A glycine in a loop of the target, with no side chain to shield it, offers its backbone to an approaching helix. Nonpolar side chains and a few charges make up most of the remaining site. The target is a GXWXG domain-containing protein from Actinomycetes, and its partner is a minibinder of 69 residues. All structures and binding outcomes here are computed predictions, and none comes from an assay.

Target sequence: MSTRERFDELRSAVAPTPAQLDELWSDLEVATVEDMLGHWAGGDFAMEHPASALLEKIKWHGKWFDGPLDVSPIVVRSDDGGIEANAAAAGGGAASVWSVEFRGESTATMVYDAMGVFDHFKKVDGDTVVGIMNGKLEPVFGTNDLYYFWLEREK

Starting binder: DKFERTAEKLLGIFVKGLEQLAEAQDRGDEFRTAYLKDYLRSRMNLLAIFLDEEEREAYEAILKEAIER

Backbone model:
């Protein structure tokens, strides 16, 4: 089963576990900062996490990587059908992207300006990544559980 | 419900932060005071997502008083 097929299976699963997602993650290719540039639509996996509730509440659409120092981590759908960056939902700031070591691999990692959390990325393919939110999770979300999500590149 | 559980966690973080700010202010810890003011502004932005307008105004007023103390 290809990594694409395994990703698709977990994205549609009723109750994927961290262990299943970590097994997929270990087989994905690392992402470069260049790989992350562009506009992405996002979603998560059917797992309970405060970040998931927050993103659903604000109608999270995705992330915009307009440059390594110019990242809008929380882009939302507005009531009038527009799509716009929402700095308040990111704790009052934006983000940047770097190559950072995680689990023995150097991969693209988005760092929030206003919260001590960051997102590691690995590639399913050139148009799809899995993200893992890490960092000082307890003071931000009240849990030390990692948050897993995905991004799909927009045309 | 998941929104209520999340809002409770965020409120708990905010309230604890207010207590920590008051303690830092009482002992004159200027560096930690400045850090906690920024921290609470950031946390207020997240908490506000789950508040109605009246609640948001109330908590923002509490934060303003705590910061300006």
């Amino acid at each position: 089963m290809s990594t694409r097929e395994r990703f698709d299976e977990l994205r549609s699963a009723v109750a994927p576990t961290p262990a299943q997602l970590d097994e997929l993650w270990s087989d994905l290719e690392v992402a470069t900062v260049e790989d992350m540039l562009g506009h992405w639509a996002g979603g998560d996996f059917a797992m309970e996490h405060p970040a998931s509730a927050l993103l659903e509440k604000i109608k999270w659409h995705g992330k915009w990587f307009d440059g390594p120092l110019d990242v809008s981590p929380i882009v939302v759908r507005s009531d009038d059908g527009g799509i716009e960056a929402n700095a308040a939902a990111a704790g009052g700031g934006a983000a940047s992207v770097w190559s950072v070591e995680f689990r023995g691999e150097s991969t693209a990692t988005m760092v929030y300006d206003a919260m001590g959390v960051f997102d590691h990325f690995k590639k399913v393919d050139g148009d799809t990544v899995v993200g893992i939110m890490n960092g000082k999770l307890e003071p931000v979300f009240g849990t030390n559980d990692l948050y897993y999500f995905w991004l799909e590149r927009e045309k | 419900d998941k929104f209520e559980r999340t809002a409770e966690k965020l409120l708990g973080i905010f309230v604890k932060g207010l207590e920590q700010l008051a303690e830092a202010q009482d002992r004159g810890d200027e560096f930690r005071t400045a850090y906690l003011k920024d921290y609470l502004r950031s946390r207020m932005n997240l908490l506000a997502i789950f508040l109605d307008e009246e609640e948001r105004e109330a908590y923002e007023a509490i934060l303003k008083e705590a910061i300006e103390r």

That glycine is target G91, and it faces the binder's helix 2. Helix 1 runs past target P50, A53 and F141. Each variant changes the binder and is compared with the reference, the best design so far.

We begin with L10->F in helix 1, where leucine only grazes target V140. The change is predicted to be affinity-neutral. The ring reaches target F141, but binder L46 loses target L54, so the two effects may cancel. The starting design remains the reference.

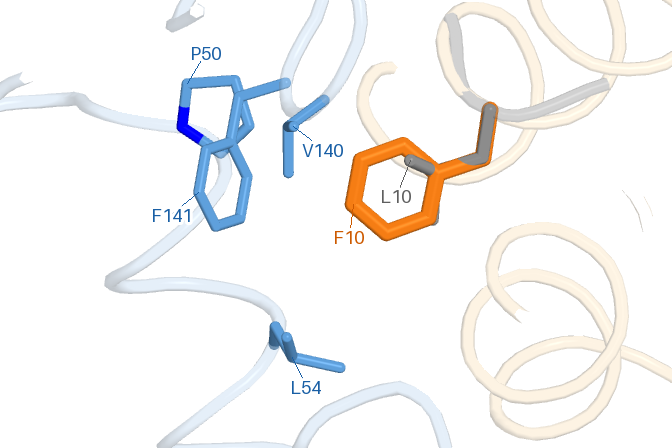
L10->F, with the old side chain in gray, the new one in orange, and target P50, L54, V140 and F141 in blue. These views use one predicted model apiece and draw its polar contacts as dashes; only those that persist from model to model count as bonds in the text.

S42->A removes a helix 2 hydroxyl at a position that hydrogen-bonds to the backbone of target G91 and A114. My read of the prediction is a large loss in affinity. Alanine hardly reaches either residue, and binder N45 loses its contacts too. The serine's bonds probably hold this stretch of helix in place, and S42 stays.

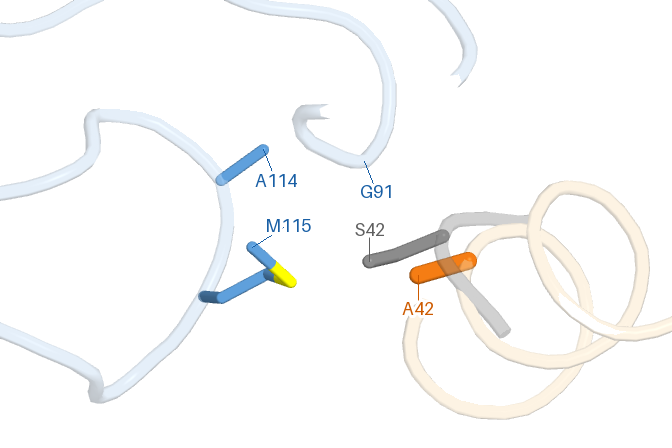
S42->A beside target G91, A114 and M115.

N45->Y replaces a helix 2 asparagine that lies against target A88 and G91 and bonds to the G91 backbone. After this change, the computed affinity is higher. Tyrosine gives up the bond but covers target A88, G91 and G92, while binder L46 loses target M115. A flat ring plausibly suits the exposed backbone of two glycines. Y45 is carried into the new reference.

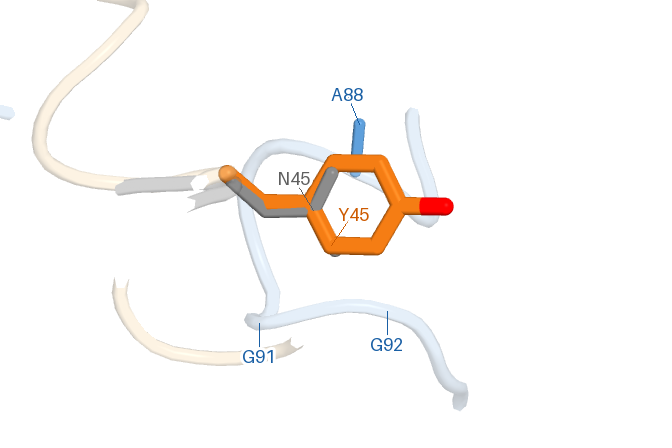
N45->Y beside target A88, G91 and G92.

S42->F puts a ring in place of the serine bonded to target G91 and A114. In this model, the binder appears worse at binding. Phenylalanine rests on target G91 and M115, and binder R43 gains backbone bonds to target P139 and V140. These apparently cannot repay the loss of the serine's bonds and several other contacts.

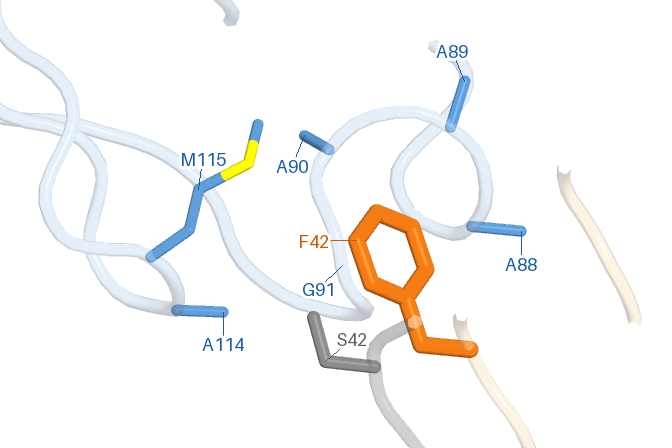
S42->F near target G91, A114 and M115.

K16->R alters a helix 1 residue with no lasting target contact. The variant is predicted to be affinity-neutral and is not kept. Arginine finds no partner either, and it preserves the charge.

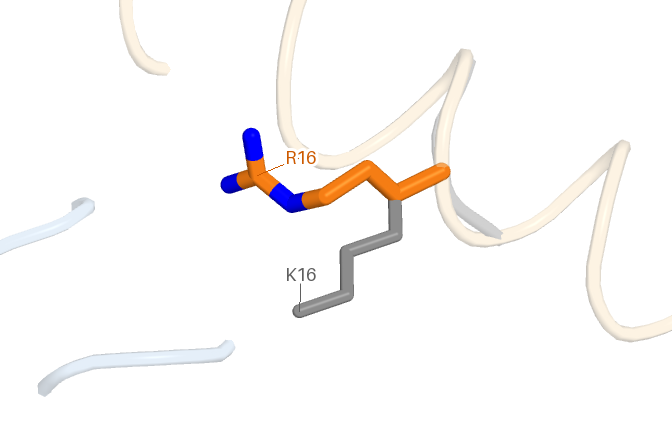
K16->R, with no target residue near enough to draw.

L10->I rearranges the side chain that grazes target V140. The prediction reads as a probable loss in affinity. Isoleucine only brushes target L54 and V140, while binder R43 loses V140 and binder L46 loses L54. Since phenylalanine is tolerated here, branching close to the backbone is a likelier problem than size.

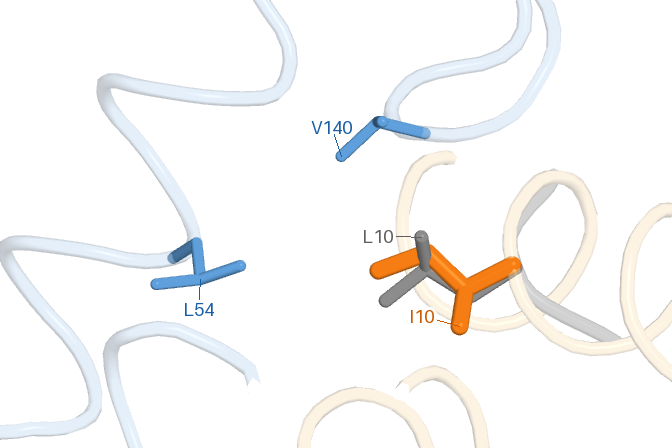
L10->I near target L54 and V140.

I49->V shortens a helix 2 residue nestled against target L54, K57, I58 and A89. Afterward, the modelled affinity is about the same. Valine retains all but A89, which seems to be enough. The reference keeps isoleucine.

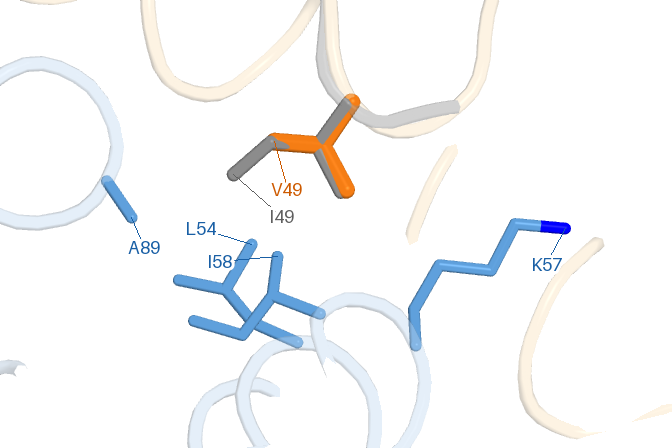
I49->V among target L54, K57, I58 and A89.

Y45->I exchanges the ring covering target A88, G91 and G92 for a branched chain. The model leaves this binder far worse at binding. Isoleucine touches only A88, and binder S42 loses its bond to target G91. Nonpolar character alone seems insufficient here, with shape mattering both to this residue and to the nearby serine.

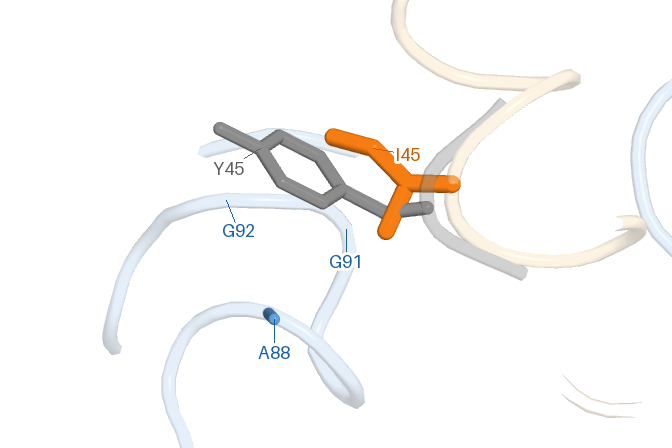
Y45->I beside target A88, G91 and G92.

F3->L + S42->T + R43->V + F50->L spans both helices. On the target, A53, E56 and K57 meet binder F3, G91 and A114 bond to S42, V140 meets R43, and L54 and K57 meet F50. The combination is predicted to reduce affinity sharply. L3 retains only target A53, T42 touches target M115 without the backbone bonds, and V43 skims target P139, while L50 keeps both partners. The missing bonds are a reasonable suspect, but no single change is isolated.

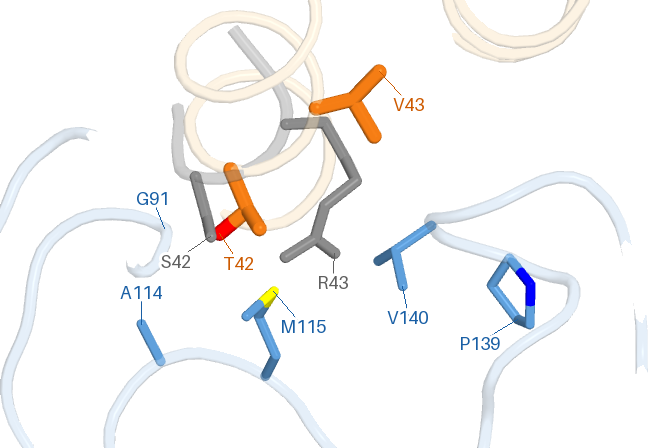
S42->T + R43->V near target G91, A114, M115, P139 and V140.

R27->A trims a helix 1 arginine that has no stable partner on the target. I read the prediction as no real difference. Alanine makes no steady contact either, presumably because the position lies outside the interface. The reference stands.

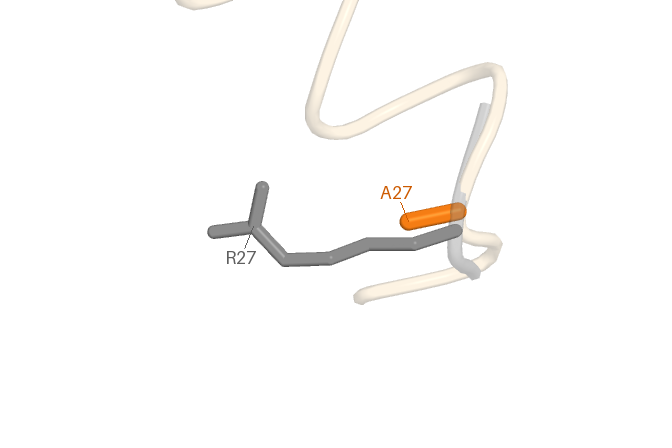
R27->A, with no target residue within drawing distance.

T6->F enlarges a helix 1 residue seated against target P50 and A53. With this change, the computed affinity is much lower. The ring touches target P50 and F141 but leaves A53, and binder K9, I13 and L46 each lose a contact. Bulk here probably disturbs the seating of the helices.

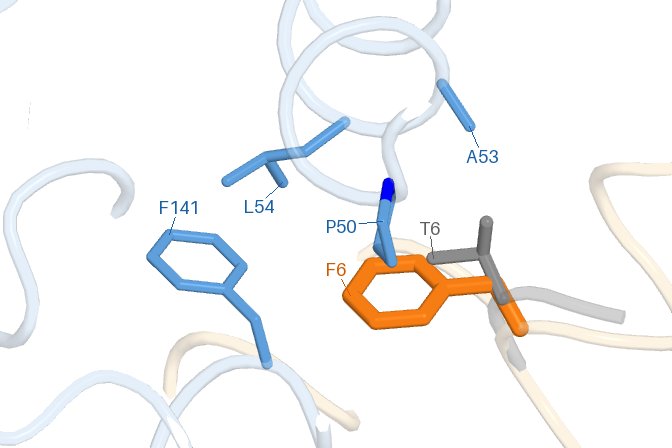
T6->F among target P50, A53, L54 and F141.

In T6->S + L10->F + I13->M + S42->D, the outgoing threonine touches target P50 and A53, the leucine grazes V140, the isoleucine covers P139, V140 and F141, and the serine bonds to G91 and A114. In the model, this variant binds far worse. F10 and M13 widen their contacts, but S6 loses target A53, and D42 merely brushes target G91. A carboxylate normally cannot donate a hydrogen bond as serine does, which may contribute, although the changes cannot be separated.

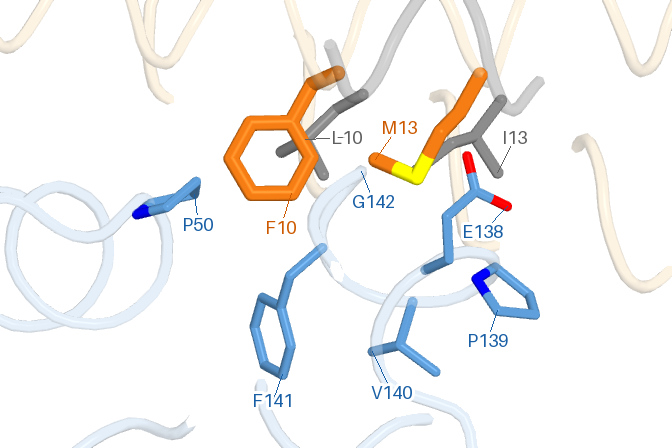
I13->M + L10->F near target P50, P139, V140, F141 and G142.

R5->H + R43->Y + Y45->F + L46->K alters, respectively, a salt bridge to target E48, a contact with target V140, the ring over target A88, G91 and G92, and a leucine against target L54 and A89. The set is predicted to be strongly affinity-reducing. The binder cannot be placed reliably, so there are no new contacts to interpret. A lysine charge in nonpolar surroundings is one possible cause.

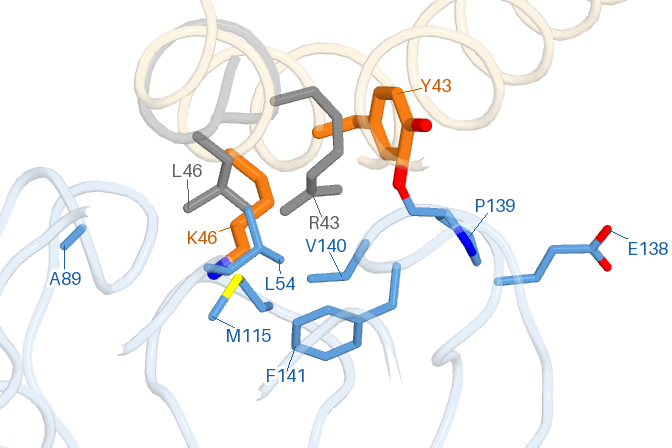
L46->K + R43->Y near target L54, A89, M115, P139 and V140.

R5->K swaps the helix 1 partner of target E48. My read is that predicted affinity hardly moves. Lysine forms the same salt bridge, suggesting that either positive side chain serves. The reference retains arginine.

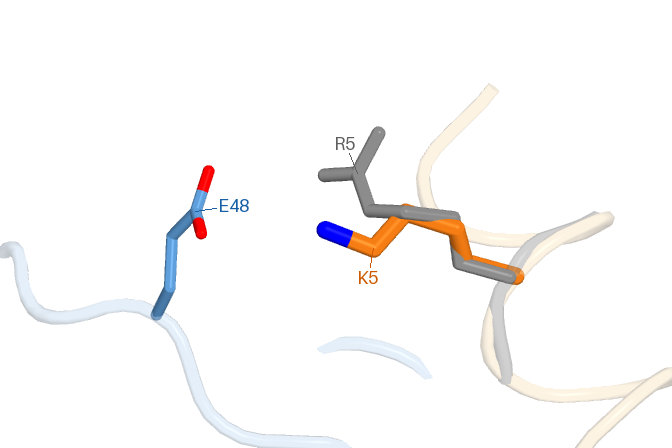
R5->K beside target E48.

K9->I + L10->F + R43->Q + I49->V replaces a lysine on target P50, a leucine grazing target V140, an arginine resting on V140, and an isoleucine against target L54, K57, I58 and A89. After these changes, the predicted affinity is higher, and all four enter the reference. I9 makes only glancing contacts, F10 meets target F141, Q43 bonds to the V140 backbone, and V49 keeps all its partners but A89. Binder L46 trades target L54 for M115. F10 and V49 are each neutral in earlier variants, so the gain may come from I9, Q43 or the combination.

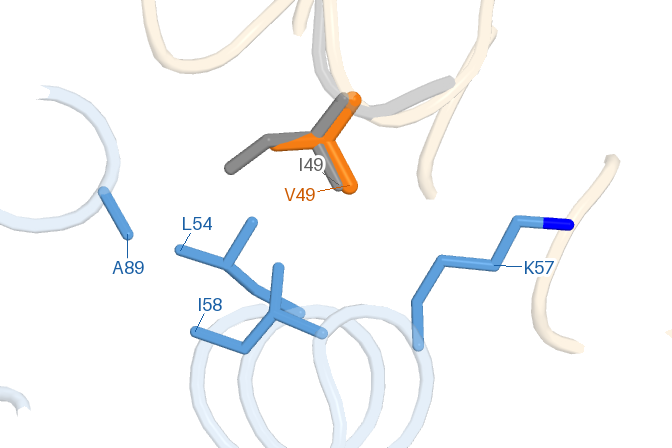
I49->V beside target L54, K57, I58 and A89.

K2->E + F10->L + Y45->F + L46->Y reverses the charge paired with target E56 and replaces the residues on target F141, on target A88, G91 and G92, and on target M115. The modelled binder appears much worse at binding. E2 has no salt bridge, L10 leaves F141, and F45 shifts off the glycines. Y46 gains contacts, including a backbone bond to target A89, yet binder S42 loses its bond to target A114. Charge repulsion and crowding are both plausible, and neither is isolated.

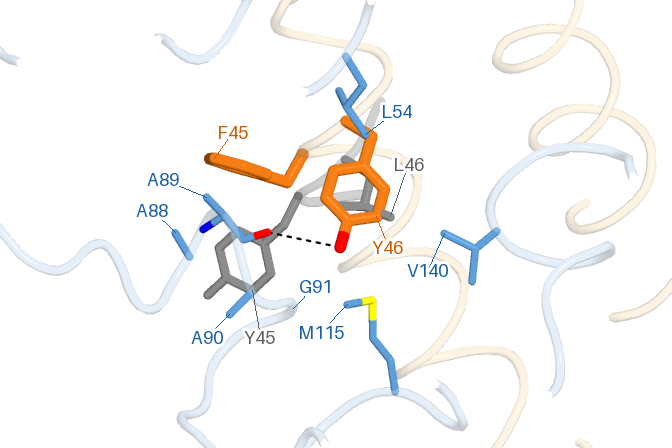
L46->Y + Y45->F near target L54, A88, A89, G91, M115 and V140.

L46->E puts a charge where leucine touches target M115. This is predicted to be an affinity-reducing change. Glutamate lies against target L54, and binder Y45 gains contacts with target N86 and A89, but binder S42 loses both backbone bonds. A carboxylate probably fits this nonpolar patch poorly and shifts the helix.

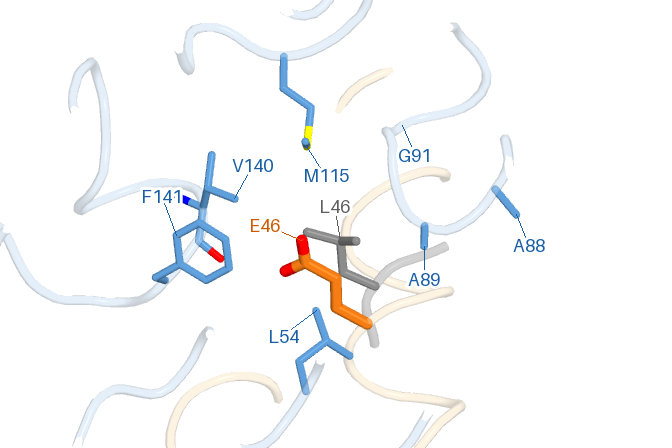
L46->E among target L54, A89, G91, M115 and V140.

F3->Y adds a hydroxyl to the ring lying on target A53, E56 and K57. The prediction suggests no real difference in affinity, and F3 stays. Tyrosine keeps those contacts and adds a hydrogen bond to E56, which may do little more than replace bonds to water.

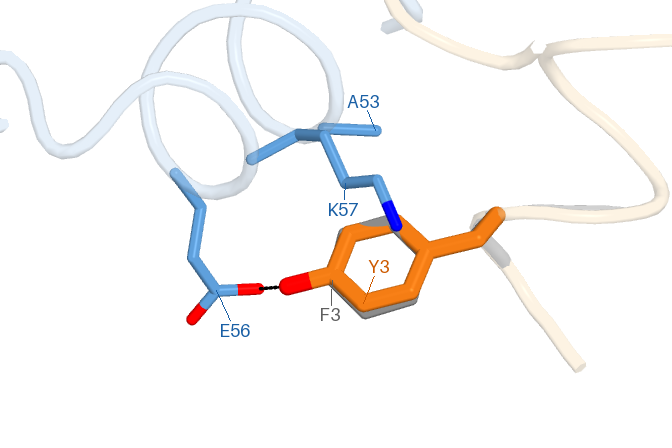
F3->Y beside target A53, E56 and K57.

The best design overall carries K9->I + L10->F + R43->Q + N45->Y + I49->V. It is predicted to bind far better than the start, with a confidently modelled interface.

Final binder: DKFERTAEIFLGIFVKGLEQLAEAQDRGDEFRTAYLKDYLRSQMYLLAVFLDEEEREAYEAILKEAIER

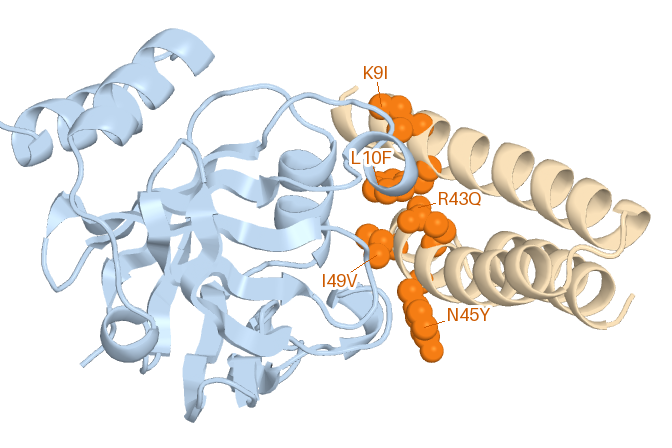
The final complex, with the target in pale blue, the binder in pale orange, and side chains that differ from the start as orange spheres.

On binder helix 2, the predictions favor serine at 42, bonded to the backbone of target G91 and A114, and tyrosine at 45, covering target A88, G91 and G92. They favor leucine at 46 near target M115, and accept valine or isoleucine at 49, which joins binder F50 against target L54 and K57. In the best design, binder Y39 and Q43 add backbone bonds to target P139 and V140.

On helix 1, the favored design has an aromatic ring at 3, a compact threonine at 6, and nonpolar residues at 10 and 13 against target F141. Positive charges at 2 and 5 face target E56 and E48. The predictions argue against replacing binder S42, placing a large ring at 6, using isoleucine at 10 or 45, or putting a charge at 46. Above all, they favor keeping the serine's backbone bonds over adding contacts at their expense.